Mutating a minibinder against a TerB family protein

The starting design is a helical, 68-residue minibinder modelled against a TerB family tellurite resistance protein from Chitinophagaceae, or possibly one domain of it.

Target: MNTEHHTLNNEQEASVAILFGCLQASGKPVSNRHVEHLSRMLLLSQKFAHHDLQPLAEKALPLLKAFGSRTVIEHSAPLITESFKETLFAMVCELMTGDGELNEAESEIVGLTALYLGVSIELMRIMLTTFIMRNRWNV

Starting design: MTIDEIRKIYEEYKKSFSEEEQETLENLLKSGNGNLILIYVILIYLQSDNDDDDLEEFIKEVFKVLKK

A model of the two together, with the target as the first chain:
């Protein structure tokens, strides 16, 4: 992903690129629920303390526009520290299951993200099942 | 202040958004948090099949306001 135009330089930039990429590829119109969830996750996380959303989004936007979500997720994943990979993947699962369902496009991008983050299939299924049960009454 | 400036920008570009997008943006404007507007419009721009010049310009204007 490191091209002559743009680079992601830290874990926070990579995390936002992954989250935006998953929403880009979700196959559903983005709603205020998605936006509010994403904003709340970042606001409440110590990992993003002292980071503003505007610069992070500014870095992610041109990469996602130029290369698409799959490529950006693939190349962003190595920037995520081992101790944060499972937390970030849980955030992805929470966003993708926000309406209590998981469509085919969401299933595909979640599976790809688990692959690149090194999250086991077993853990992925546990997280998805949990968030589907938690989120089915959001609609 | 900041959210009022974003509202003025939205009113200028309002016709570039669908009825559903207008409803979402108006709800987000009520929240008073400009970051939510930014996230939303970036995501609909990323989901579009083409380069929408009005959306790109809207995003640039919102970045300018939020940069302070």

The binder's third helix lies across a largely hydrophobic patch that includes target Phe20, Leu23, Val30, Val35, Leu53 and Leu61. Its second helix reaches target Asn32, and its fourth meets target Gln54 and Glu58. All structures and changes in binding come from computer prediction, not measurement. Each trial mutates the best binder so far, called the parent.

1. What does L36Y/Y40V do? In the third helix, Leu36 rests on target Val35 and Glu36, and Tyr40 on target Val30 and Val35. Predicted affinity decreases sharply, and no reliable binding pose emerges. Losing the Tyr40 ring may uncover the target's valines, though either mutation could be responsible.

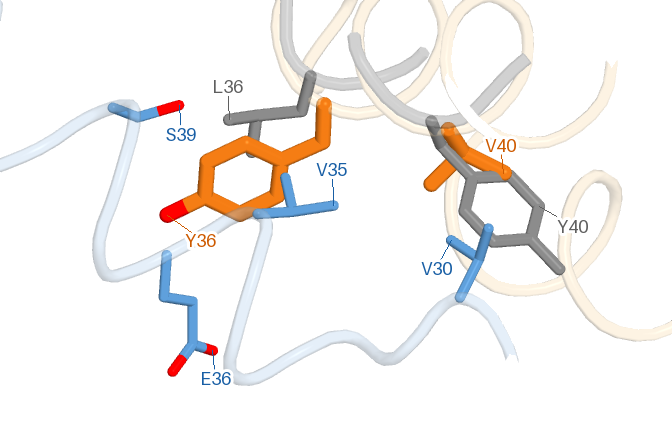
L36Y/Y40V near target Val30, Val35, Glu36 and Ser39, with old side chains gray, new ones orange and target residues blue. The close-ups each come from a single predicted structure, whose polar contacts are dashed; the text follows the consensus of the predictions, so the two can differ.

2. How does I44V fare, trimming a third-helix residue with no persistent target contact? It is predicted to be beneficial and becomes the parent. Val44 makes no persistent contact either, so the interface offers no explanation.

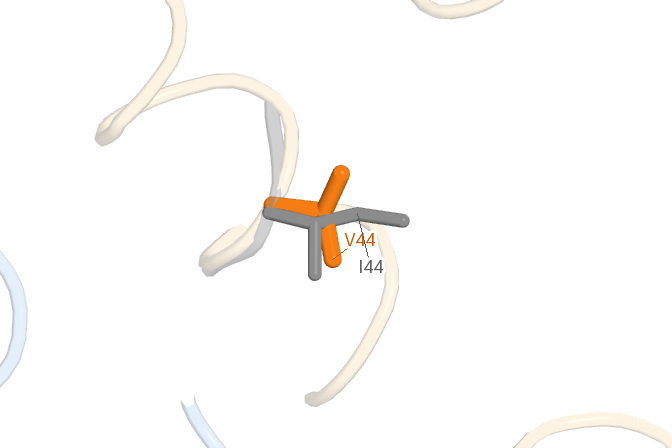
I44V, with no target residue near enough to draw.

3. What follows from L43F/L46M? Leu43 touches target Phe20, Leu23 and Val30, while Leu46 lies against target Gln24, Leu61, Leu64 and Lys65 and hydrogen-bonds to Gln24 through its backbone. The pair is predicted to be strongly deleterious, leaving the pose uncertain. Both replacements are hydrophobic, so shape is the likelier problem.

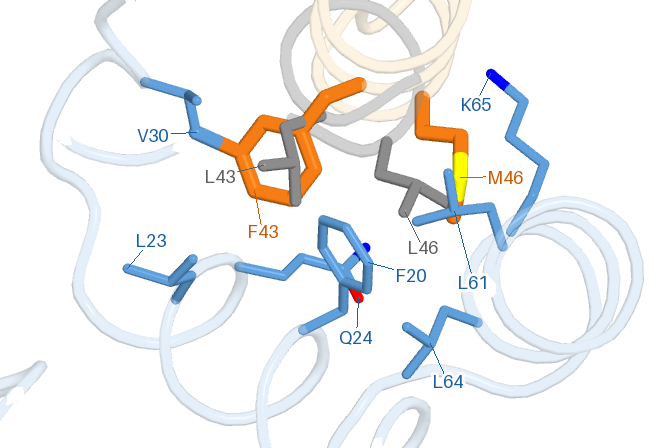
L43F/L46M among target Phe20, Leu23, Gln24, Val30, Leu61 and Leu64.

4. What about Y40R/L43G, changing neighbors that share contact with target Val30? The variant is predicted to bind far worse and cannot be placed confidently. Arginine brings charge to a nonpolar surface, and glycine removes packing and tends to loosen helices; either could account for it.

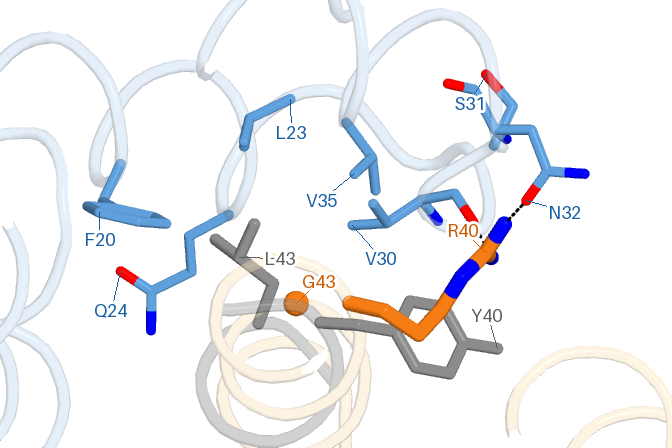
Y40R/L43G near target Phe20, Leu23, Val30 and Val35.

5. How does the second helix respond to L28E, where leucine leans on target Asn32? Predicted affinity decreases steeply, with no dependable pose. So modest a contact hardly explains this; perhaps the charge is unwelcome near target Glu36 or disturbs the binder's fold.

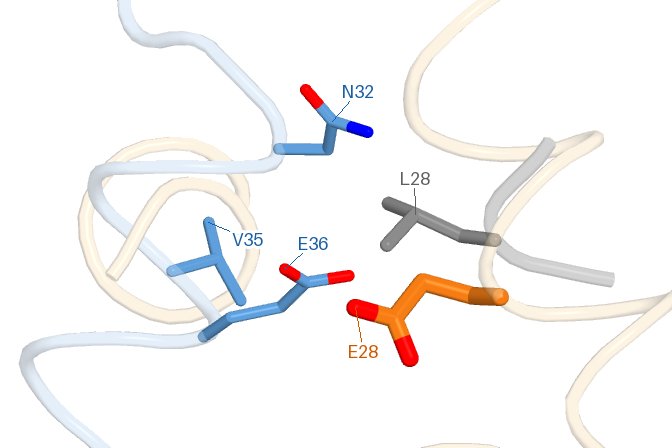
L28E, overlaid on the parent's pose, near target Asn32, Val35 and Glu36.

6. What comes of I6M/I42V? Ile6, in the first helix, has no lasting target contact, while Ile42 sits on target Phe20 and Leu61. The pair is predicted to bind better and is carried forward. Val42 keeps those contacts, and Met6 stays off the interface. Binder Ile39 gains target Leu38 and Ser39, and binder Asn35 touches target Leu53, while binder Leu28 leaves target Asn32. The smaller valine may let the helix settle closer, though Met6 could contribute.

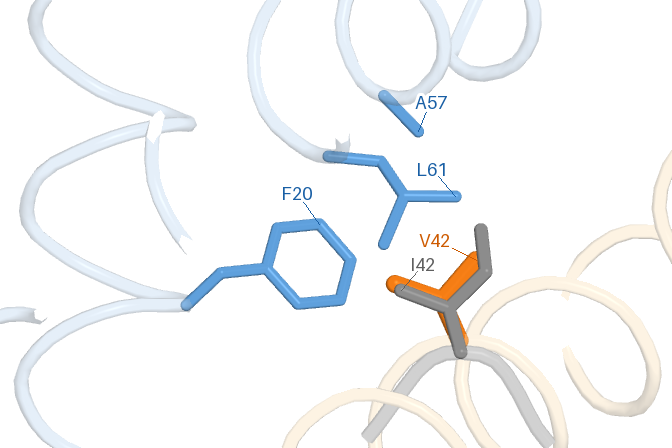
I42V beside target Phe20, Ala57 and Leu61.

7. What is the effect of I39V/I59M? Ile39 nestles among target Phe20, Val35, Leu38, Ser39 and Leu53, and Ile59, in the fourth helix, grazes target Leu61. Predicted affinity decreases greatly. Met59 now packs against that leucine, but Val39 loses target Ser39 and Leu53, and binder Gln47 loses its hydrogen bond to target Leu23. Valine probably underfills the site, although it is not tested alone.

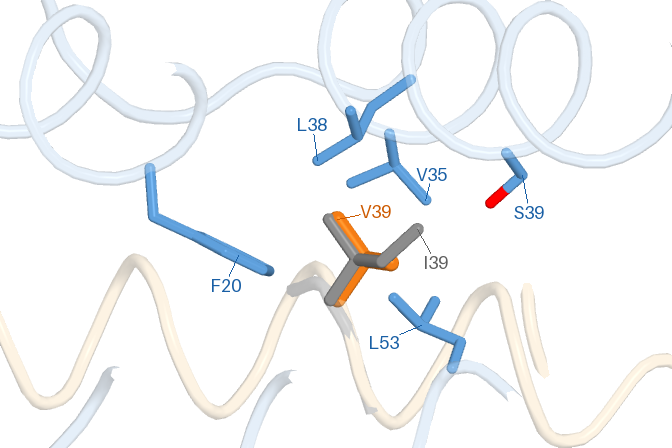
I39V among target Phe20, Val35, Leu38, Ser39 and Leu53.

8. What does Y40V do by itself, where the ring covers target Val30 and Val35? It is predicted to be highly deleterious, and no convincing pose remains. Valine is presumably too short to span this surface, which could also explain trial 1.

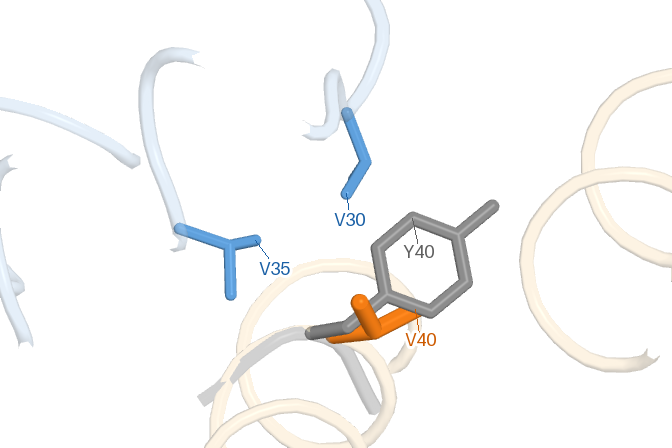
Y40V beside target Val30 and Val35.

9. How does L38Y/L46F compare with the parent? Leu38 contacts target Leu53 and Gln54, and Leu46 sits among target Gln24, Leu61, Leu64 and Lys65. The variant is predicted to bind much worse, without a trustworthy pose. One or both rings may be too bulky.

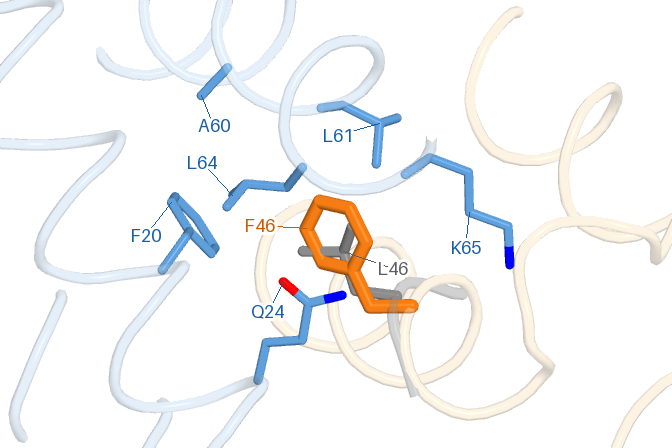
L46F, overlaid on the parent's pose, near target Phe20, Gln24, Leu61 and Leu64.

10. What happens with N27T/D51I? Asn27, in the second helix, brushes target Asn32, and the loop residue Asp51 now only skims target Lys65. The pair is predicted to be neutral, so the parent stays. Thr27 touches just as lightly and Ile51 has no stable contact, suggesting that these edge positions contribute little.

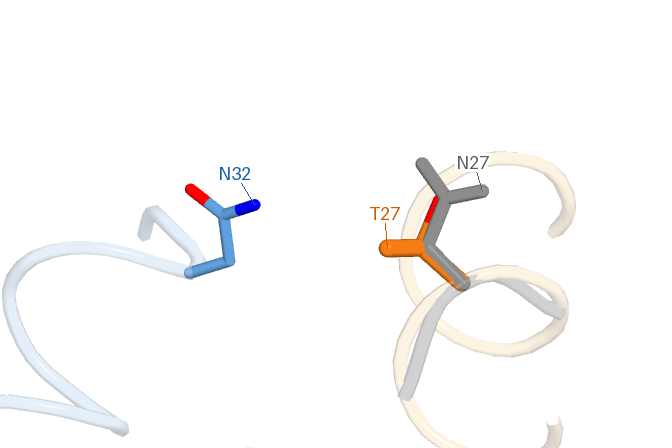
N27T beside target Asn32.

11. And L46V/F63N? Leu46 occupies the site by target Leu61 and Leu64, and Phe63, in the fourth helix, covers target Gln54, Ala57, Glu58 and Leu61. A large decrease in affinity is predicted, and the pose is unresolved. Both mutations shrink nonpolar side chains, probably leaving gaps.

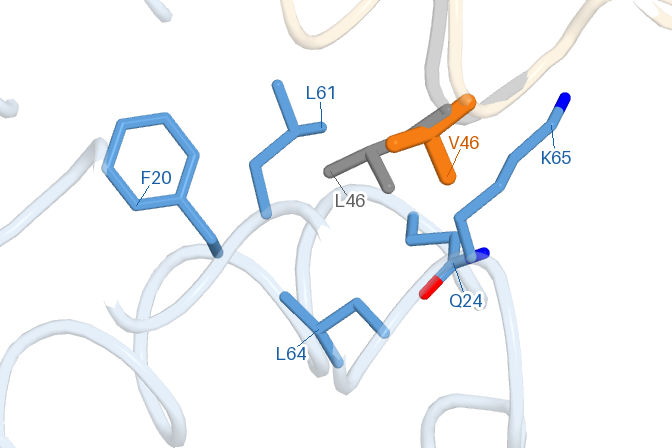
L46V, overlaid on the parent's pose, near target Gln24, Leu61, Leu64 and Lys65.

12. What does N35D/V42F bring? Asn35 touches target Leu53, and Val42 meets target Phe20 and Leu61. The pair is predicted to be severely deleterious, with no credible pose. A ring may crowd a site that accepts valine and isoleucine, or aspartate may sit poorly against leucine.

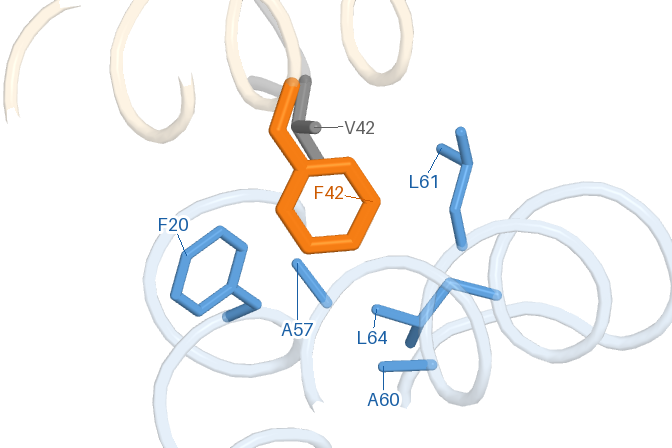
V42F near target Phe20, Ala57, Leu61 and Leu64.

13. How does Y45K fare? Tyr45 lies on target Leu61 and Lys65, with a backbone hydrogen bond to the latter. This variant is predicted to bind far worse. It adopts a different pose, with Lys45 forming a salt bridge to target Glu104. Lost ring packing and repulsion from target Lys65 plausibly disfavor the original site.

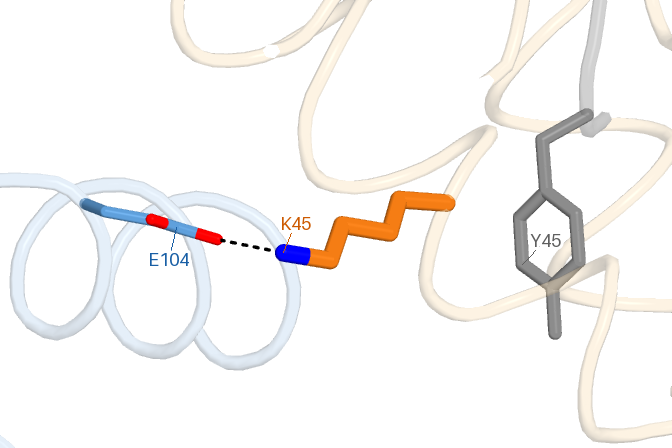
Y45K near target Glu104, with the old binder overlaid on the variant's pose.

14. What results from N33Q/Q47N? Asn33, in a loop, grazes target Ser39, while Gln47 hydrogen-bonds to the backbone of target Leu23, Lys28 and Val30. Predicted affinity decreases drastically, and no pose is well supported. Asparagine keeps the amide but may be too short to reach, though Gln33 cannot be excluded as the cause.

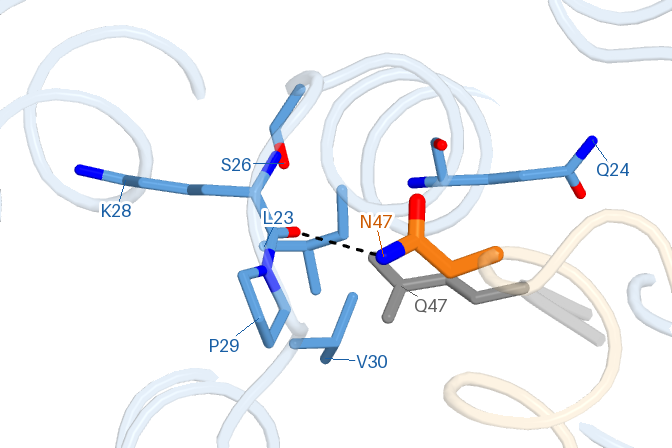
Q47N near target Leu23, Gln24, Lys28, Pro29 and Val30.

15. What about L38E/Y40F, where Leu38 meets target Leu53 and Gln54, and Tyr40 meets target Val30 and Val35? The pair is predicted to be very deleterious and yields no reliable pose. Burying glutamate seems the likelier cost, but the tyrosine hydroxyl might also matter.

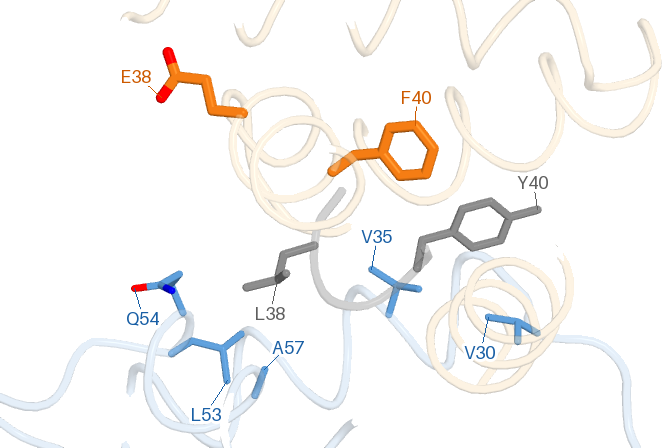
L38E/Y40F, overlaid on the parent's pose, near target Val30, Val35, Leu53 and Gln54.

16. What does L36K do, replacing the leucine on target Val35 and Glu36? Predicted affinity increases, making this the parent. Lys36 keeps both contacts, adds target Ser39 and forms a salt bridge with target Glu36. Binder Asn50 gains a hydrogen bond to target Lys65, while those from binder Leu46 to target Gln24 and binder Gln47 to target Leu23 disappear. Lysine likely suits this spot because its stem packs while its tip pairs with the acid.

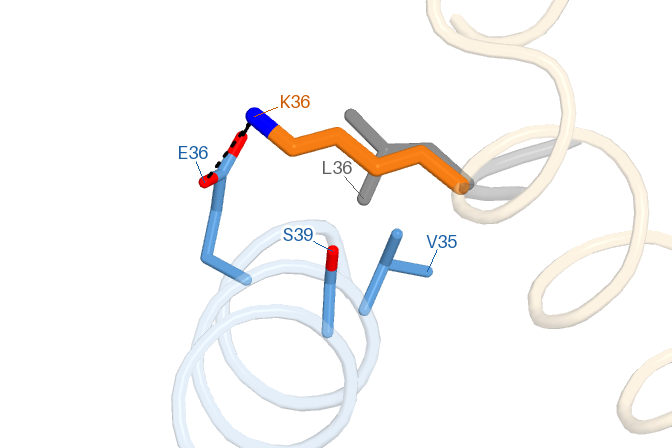
L36K beside target Val35, Glu36 and Ser39.

17. How does L43A/K67R turn out? Leu43 contacts target Phe20, Leu23 and Val30, and Lys67, in the fourth helix, forms a salt bridge with target Glu58. The pair is predicted to be beneficial and is kept. Ala43 touches only target Val30, and Arg67 preserves the bridge. The hydrogen bonds lost in trial 16 return, though binder Gln47 stops packing against target Val30 and binder Phe63 leaves target Leu61. Alanine may allow closer seating while, unlike glycine, supporting the helix, but arginine may share the credit.

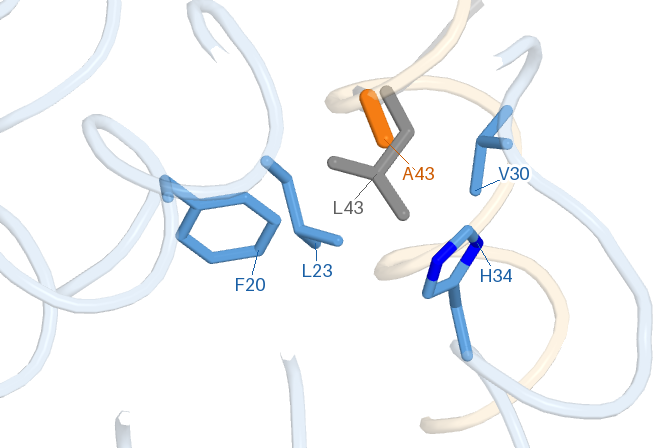
L43A near target Phe20, Leu23, Val30 and His34.

18. What comes of I37V/Y45W? Ile37 has no regular target contact, while Tyr45 rests on target Leu61 and Lys65. The variant is predicted to bind worse and is dropped. Val37 remains off the interface, and Trp45 keeps tyrosine's contacts. Binder Asn35 and Ser48 gain interactions, but binder Lys36 loses packing on target Glu36, and hydrogen bonds from binder Gln47 to target Val30 and binder Asn50 to target Lys65 vanish. The larger ring may shift the helix, though Val37 could also be involved.

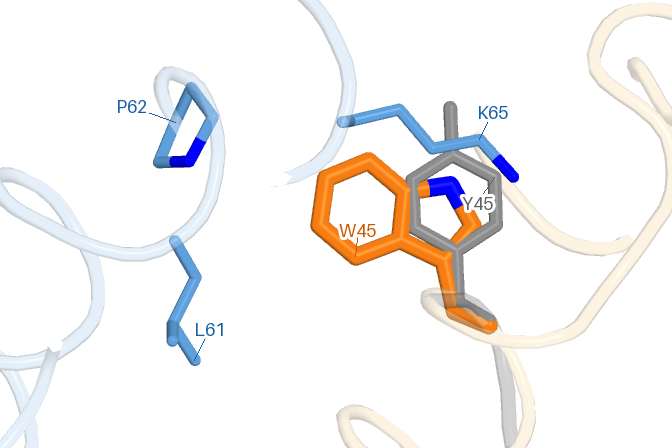
Y45W beside target Leu61, Pro62 and Lys65.

The best design comes from trial 17 and carries I6M/L36K/I42V/L43A/I44V/K67R. It is predicted to bind far better than the start, with a confidently modelled interface.

Final design: MTIDEMRKIYEEYKKSFSEEEQETLENLLKSGNGNKILIYVVAVYLQSDNDDDDLEEFIKEVFKVLRK

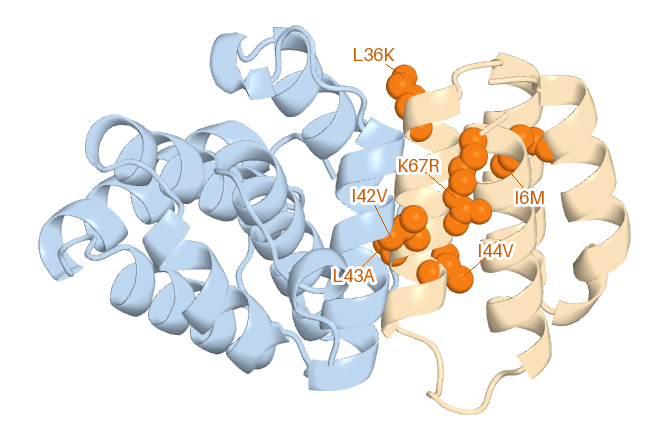
The final complex, with the target pale blue, the binder pale orange and side chains that differ from the start as orange spheres.

The predictions favor a closely fitted third helix on this target's hydrophobic patch. In the binder, that means Ile39 among target Phe20, Val35 and Leu53, Tyr40 over target Val30 and Val35, Tyr45 on target Leu61 and Lys65, and leucines at 38 and 46. Small nonpolar side chains suit binder positions 42 to 44, and Phe63 adds packing from the fourth helix.

Around this core, the predictions favor binder Gln47 reaching the target's backbone, and positive charges at binder positions 36 and 67 facing target Glu36 and Glu58. They disfavor valine at binder position 40, lysine at 45 and glutamate at 28. Less certainly, since these mutations came in pairs, they argue against rings at 42, 43 or 46, shorter side chains at 39, 46, 47 or 63, and added charge on the hydrophobic face.